Student: The target is a thiamine-binding protein domain-containing protein from Alphaproteobacteria.

Target sequence: MKVELIIPALDNDGSDNSAVIEAAIKSFCKLYGGATVYEASGYWVNDAGHLYEDAVKVLVSAATKKEEAKEQLRGLAREVLAVTDQEAVFLSVGGEAEIIE

Starting nanobody sequence: EVQLLESGGGLVQPGGSLRLSCAASGFTQLKYAMSWVRQAPGKGPEWVSAIHHSGGTVDYADSVKGRFTISRDNSKNTLYLQMNSLRAEDTAVYYCAKDIFIYSNDGDYRGQGTLVTVSS

Computed backbone of the complex, before any changes:
Amino acid sequence: MKVELIIPALDNDGSDNSAVIEAAIKSFCKLYGGATVYEASGYWVNDAGHLYEDAVKVLVSAATKKEEAKEQLRGLAREVLAVTDQEAVFLSVGGEAEIIE
Amino acid sequence: EVQLLESGGGLVQPGGSLRLSCAASGFTQLKYAMSWVRQAPGKGPEWVSAIHHSGGTVDYADSVKGRFTISRDNSKNTLYLQMNSLRAEDTAVYYCAKDIFIYSNDGDYRGQGTLVTVSS
Repeated sequence: MKVELIIPALDNDGSDNSAVIEAAIKSFCKLYGGATVYEASGYWVNDAGHLYEDAVKVLVSAATKKEEAKEQLRGLAREVLAVTDQEAVFLSVGGEAEIIE
Repeated sequence: EVQLLESGGGLVQPGGSLRLSCAASGFTQLKYAMSWVRQAPGKGPEWVSAIHHSGGTVDYADSVKGRFTISRDNSKNTLYLQMNSLRAEDTAVYYCAKDIFIYSNDGDYRGQGTLVTVSS
């Protein structure tokens, strides 16, 4: 099944997340045997109706054990939250999306 | 500047125990995974153990599972390795390291190390 994790290219303060993304790639290689990374644009609307756009990196791999992969990816998402200024991190396992806060 | 200072090594008999400490400065340990790496004389470095920034998840090399326990005290910015049932093959210089993630194995920022000698 597919595993996905999304990391913004820049933090909210404008600092570069490339080291975090590289560490996440290494983690995917360790946990899932590899990583495919592509760039995308993320859009969201705040409570006041204002539209925001962020450049993001989407990390993709495959896993065979769904519950194990979920716990591994949740752990990685929490690590992303710890080292960035992000308030939430998006992940997906087998098409099941989850937002870690 | 990031600094790591390992301590607690020494000479111990097989079956004995030691507790290593790693004092960290120049960064808040709360944000980062931490790890122990060891290097035996004449050999390359061997990853030993790592711990999540929260302390909730730990992992160990197969060679030390069940004998070693990694822990951290984020209020003291200190990492620990409790080593029990020590064997001659555990003889090495032990280093701590700061990692971005528990599994990223960045190998950044080792101190001077602390020598553990296990000998009859």

Tutor: Every structure and every effect on binding here is a model's prediction, not a measurement.

Student: What does H53->R do in the binder's CDR2?

Tutor: Predicted affinity decreases, so the starting design remains the parent, the one we build on. H53 rests against target E79 and A82, whereas the arginine mutant has no reliable placement. Arginine might seem a natural partner for glutamate, but the compact ring may fit this helix surface better than a long, flexible chain.

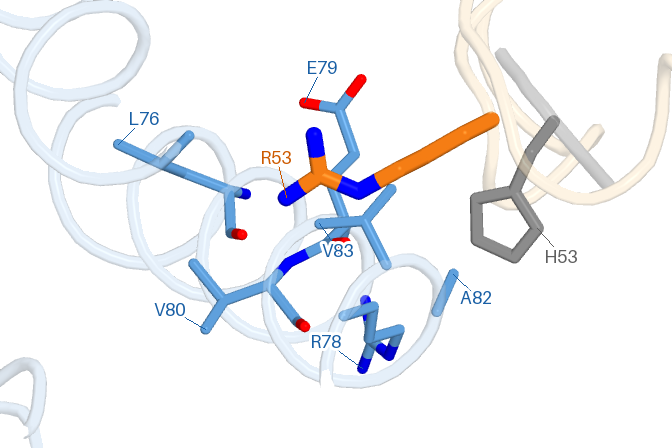
H53->R is laid onto the parent's pose near target R78, E79 and A82, with the old side chain gray, the new one orange and the target's residues blue. Only one of the repeated predictions is pictured each time, with dashes for its possible hydrogen bonds; only those that persist from model to model count as bonds in the text.

Student: How about Q29->F in CDR1?

Tutor: The modelled interaction gets much stronger, and this mutant becomes the parent. Neither glutamine nor phenylalanine keeps a steady contact with the target, but nearby binder K31 now lies against target A82. The benefit seems indirect, perhaps because the aromatic ring settles CDR1 into a useful shape.

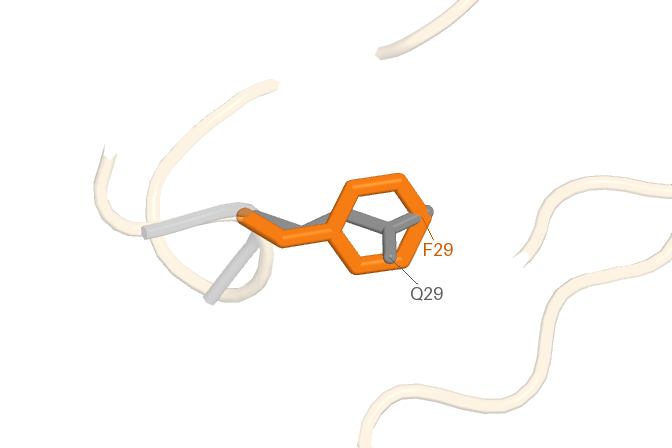
Q29->F is shown with no target residue close enough to draw.

Student: And S104->A in CDR3?

Tutor: It underperforms in silico, so serine stays. Both side chains touch target A23, and the mutant even adds a salt bridge from binder D59 to target K30. The swap removes a hydroxyl, but the contacts don't reveal why that should matter.

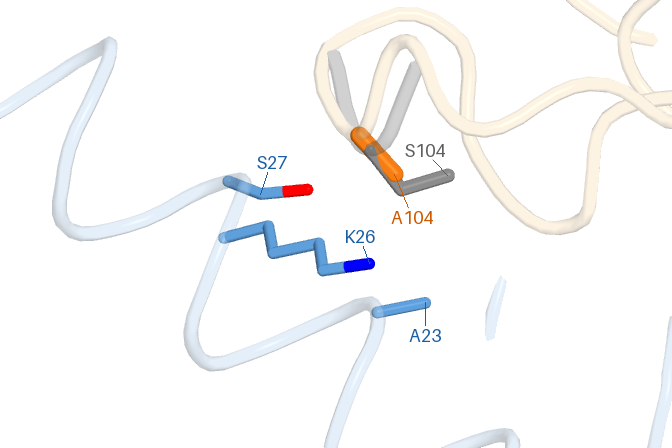
S104->A appears beside target A23, K26 and S27.

Student: What happens with F101->L in the same loop?

Tutor: The predicted effect is negative, and the parent keeps F101. Its ring spans a largely hydrophobic patch on the target's helices: V20, A23, A24, L76, E79, V80 and V83. Leucine no longer reaches V20 or V83, which suggests it is too small for the patch. Elsewhere, binder I100 picks up target V20, and target S27 trades its contact with binder Y103 for a backbone hydrogen bond from binder I102.

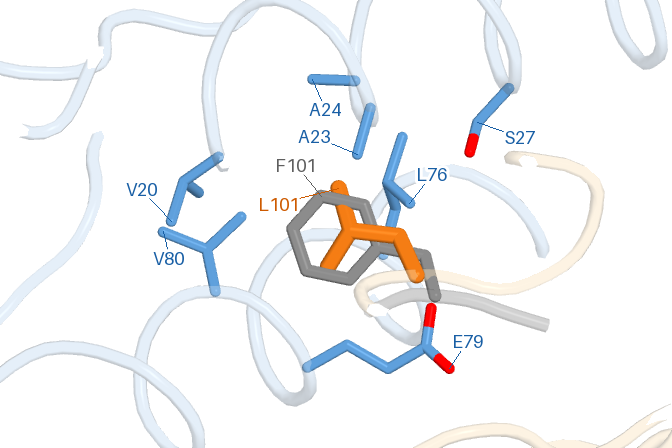
F101->L is shown among target V20, A23, A24, L76, E79 and V80.

Student: What does L30->S do in CDR1?

Tutor: Predicted affinity increases, and the swap joins Q29->F in the parent. Binder position 30 has no lasting contact with the target before or after. Binder D59 gains a salt bridge to target K30, while binder I102 stops nestling against target E79 but keeps its backbone hydrogen bond there. A small polar residue may suit the loop better, though the contacts don't establish the cause.

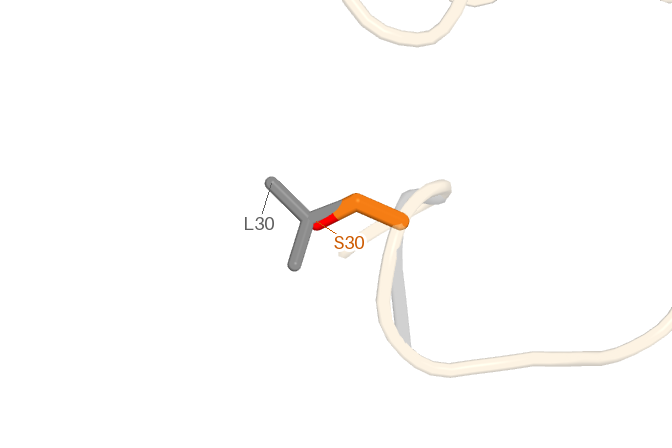
L30->S is shown without target residues, as none lies near enough.

Student: How does I100->F fare in CDR3?

Tutor: The predicted effect is about neutral, so isoleucine stays. It touches target A19 and A23, and phenylalanine extends that to V20 and V83, while the bridge from binder D59 to target K30 disappears. The gain and loss may offset each other. Covering more surface does not automatically improve a prediction.

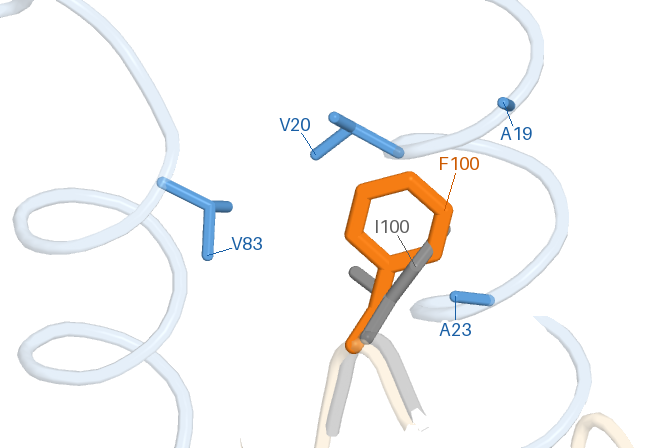
I100->F appears with target A19, V20, A23 and V83.

Student: What about F101->L now that the parent carries S30?

Tutor: It is far less likely to bind, by the model, and is dropped. Where phenylalanine covers the patch between target V20 and V83, the leucine mutant cannot be placed with confidence. The swap hurts on both parents, but the size of the penalty seems to depend on the surrounding sequence.

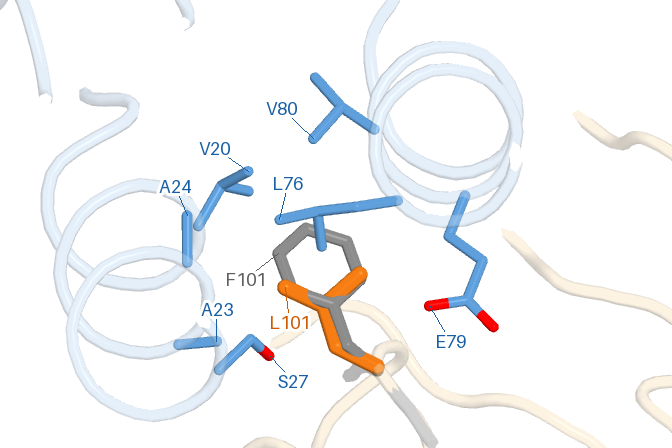
F101->L is drawn with target V20, A23, A24, S27, L76, E79 and V80.

Student: And S104->Y in CDR3?

Tutor: Predicted affinity decreases sharply, leaving the parent unchanged. Serine sits against target A23, and with tyrosine the model finds no dependable binding arrangement. A large ring may not fit so close to the helix.

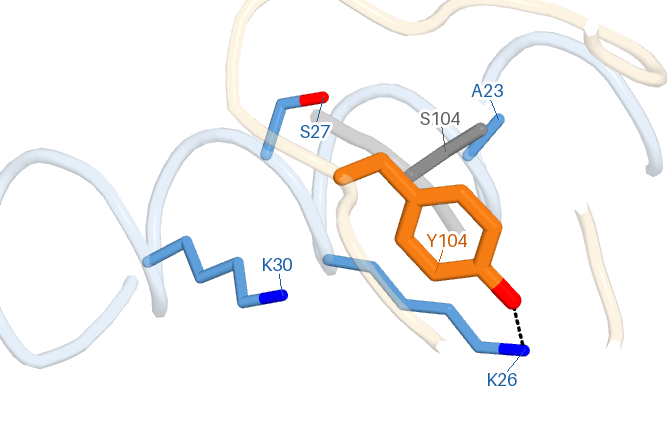
S104->Y is shown near target A23, K26, S27 and K30.

Student: What does S104->G do?

Tutor: This mutant also underperforms by a wide margin in silico. Glycine removes the side chain beside target A23, and the pose becomes uncertain. Bulk therefore cannot be the whole story here, and glycine may leave the loop too flexible.

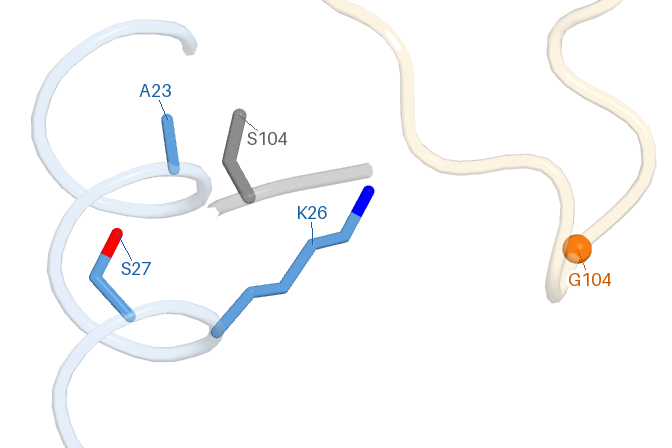
S104->G is laid onto the parent's pose beside target A23, K26 and S27.

Student: How about its neighbor, with Y103->L?

Tutor: The modelled interaction gets much weaker, so tyrosine is kept. It lies against target S27, K30 and L31, while the mutant has no trustworthy pose. A broad ring with a polar tip plausibly suits this mix of polar and nonpolar groups better than leucine does.

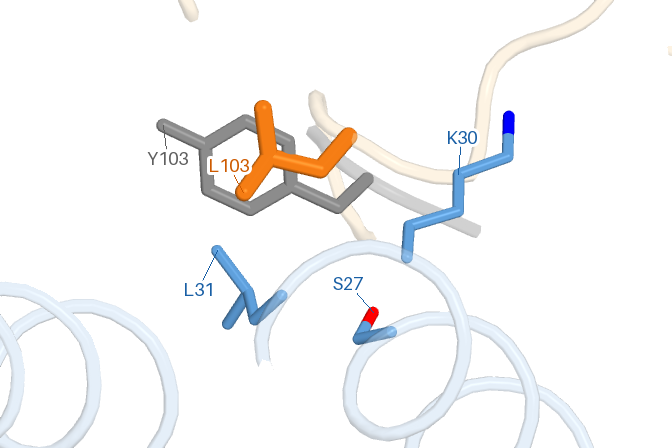
Y103->L appears with target S27, K30 and L31.

Student: What comes of S104->Q?

Tutor: The predicted effect is strongly negative, and serine stays. In place of serine's steady contact with target A23, glutamine only grazes A23, K26 and S27. Binder I100 gains target V20, and binder N105 touches and hydrogen-bonds to target K30, but binder F101 loses target V83. The longer side chain may shift the loop out of its preferred seat.

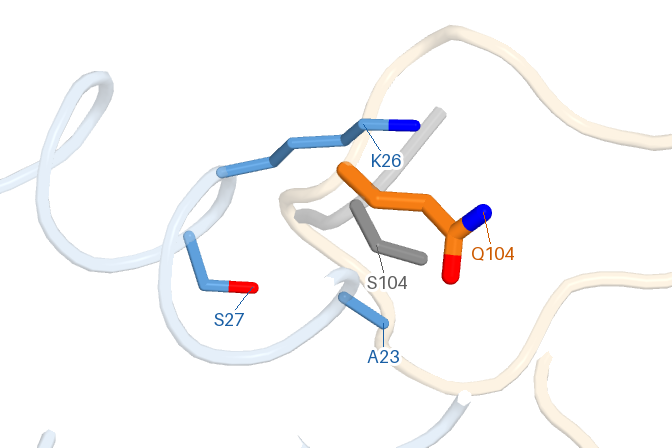
S104->Q is drawn next to target A23, K26 and S27.

Student: And A33->Y in CDR1?

Tutor: By the model, that mutant is much less likely to bind, so alanine remains. A33 just brushes target E79, and with tyrosine no convincing complex emerges. A light contact need not mean spare room, and the ring may crowd the target or the binder's own loops.

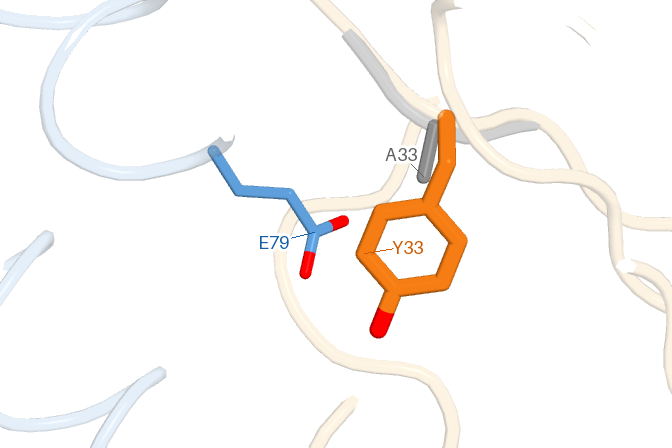
A33->Y is laid onto the parent's pose near target E79.

Student: What about S104->L in CDR3?

Tutor: Predicted affinity decreases greatly, and the parent stands. Target A23 is nonpolar, yet replacing its serine partner with leucine leaves the binder's position unresolved. Taken together, the swaps here suggest a need for both small size and a hydroxyl, perhaps to shape the loop.

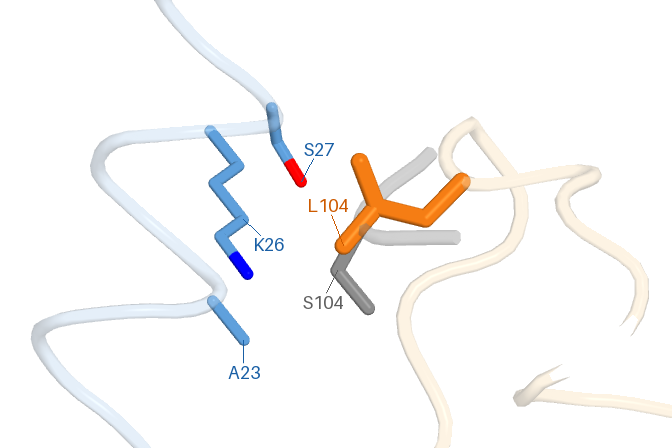
S104->L is shown alongside target A23, K26 and S27.

Student: How does I102->W turn out in that loop?

Tutor: It heavily underperforms in silico and is set aside. I102 makes a backbone hydrogen bond to target E79, but the tryptophan mutant has no pose reliable enough to inspect. Tryptophan offers the same backbone groups, so its bulk may be disturbing the geometry that the bond requires.

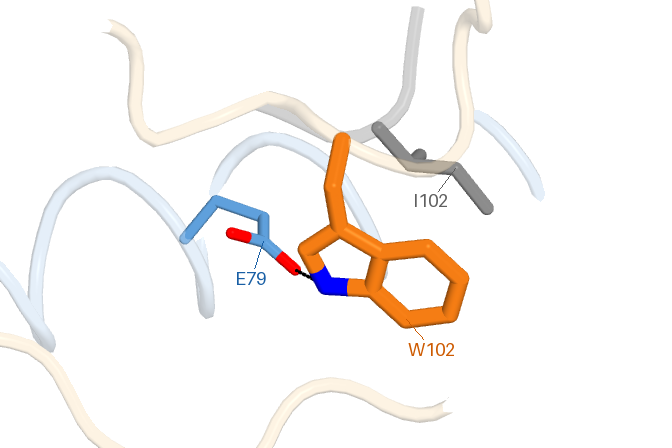
I102->W appears beside target E79.

Student: What does H52->D do in CDR2?

Tutor: The modelled interaction gets stronger, making this the new parent. Histidine touches target E79 and hydrogen-bonds to the backbone of target G75, whereas aspartate keeps only the E79 contact. Binder I102 settles against E79 again, and binder D59 loses its bridge to target K30. An acid beside a glutamate would normally be unfavorable. The smaller residue may let CDR3 sit better, but the contacts don't fully explain the gain.

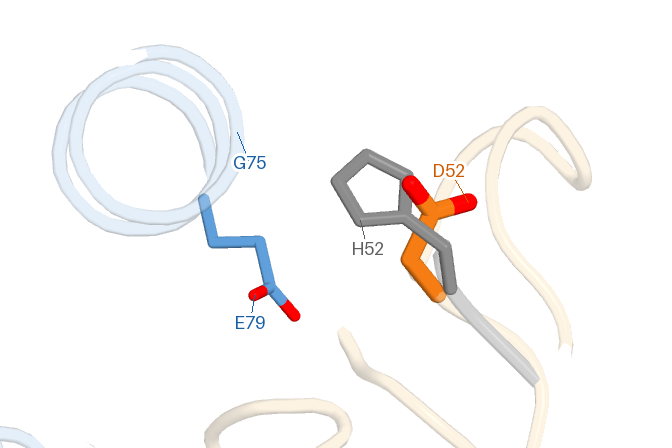
H52->D is shown with target G75 and E79.

Student: And F101->H in CDR3?

Tutor: The predicted effect is large and negative, so phenylalanine stays. Its broad contact with the target, including V20, L76, V80 and V83, gives way to an uncertain pose. Histidine is aromatic too, but probably too small and polar for this patch.

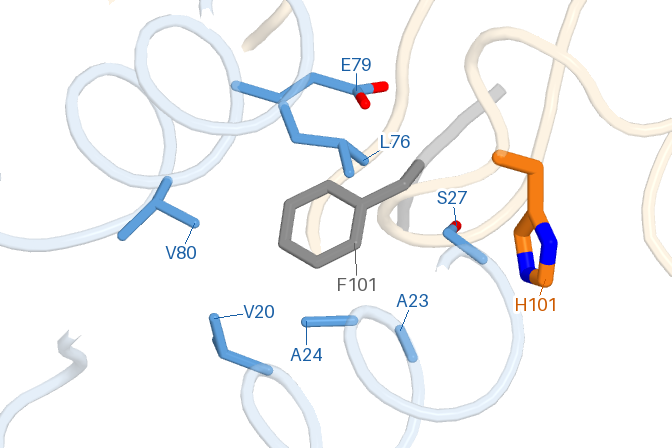
F101->H is drawn among target V20, A23, A24, L76, E79 and V80.

Student: Which design comes out best overall?

Tutor: The one carrying Q29->F/L30->S/H52->D, which far outperforms the start in silico and has a confidently predicted interface.

Its sequence: EVQLLESGGGLVQPGGSLRLSCAASGFTFSKYAMSWVRQAPGKGPEWVSAIDHSGGTVDYADSVKGRFTISRDNSKNTLYLQMNSLRAEDTAVYYCAKDIFIYSNDGDYRGQGTLVTVSS

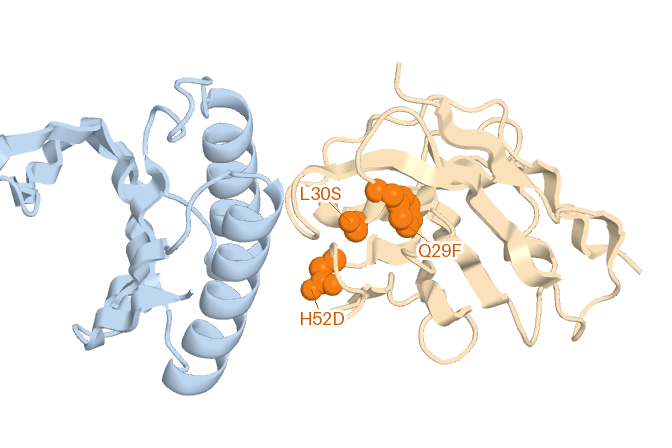
The whole final complex is shown with the target pale blue, the binder pale orange and the side chains that differ from the start as orange spheres.

Student: So what does this target want from a binder?

Tutor: The predictions favor a CDR3 that lies across the target's helices, with phenylalanine at 101 on the hydrophobic patch and tyrosine at 103 against target S27, K30 and L31. They favor isoleucine at 102, bonding through its backbone to target E79, and serine at 104 beside target A23. Position 100 accepts either hydrophobic residue tried, isoleucine or phenylalanine. Binder D106 forms a salt bridge with target K26, and binder K31 and Y32 meet target A82 and V83, though no swap tests these.

Around that core, the model prefers binder H53 against target R78, E79 and A82, aspartate at 52, and phenylalanine at 29 and serine at 30 outside the contact surface. It disfavors leucine or histidine at 101, leucine at 103, arginine at 53, large rings at 33 or 102, and every replacement tried for S104.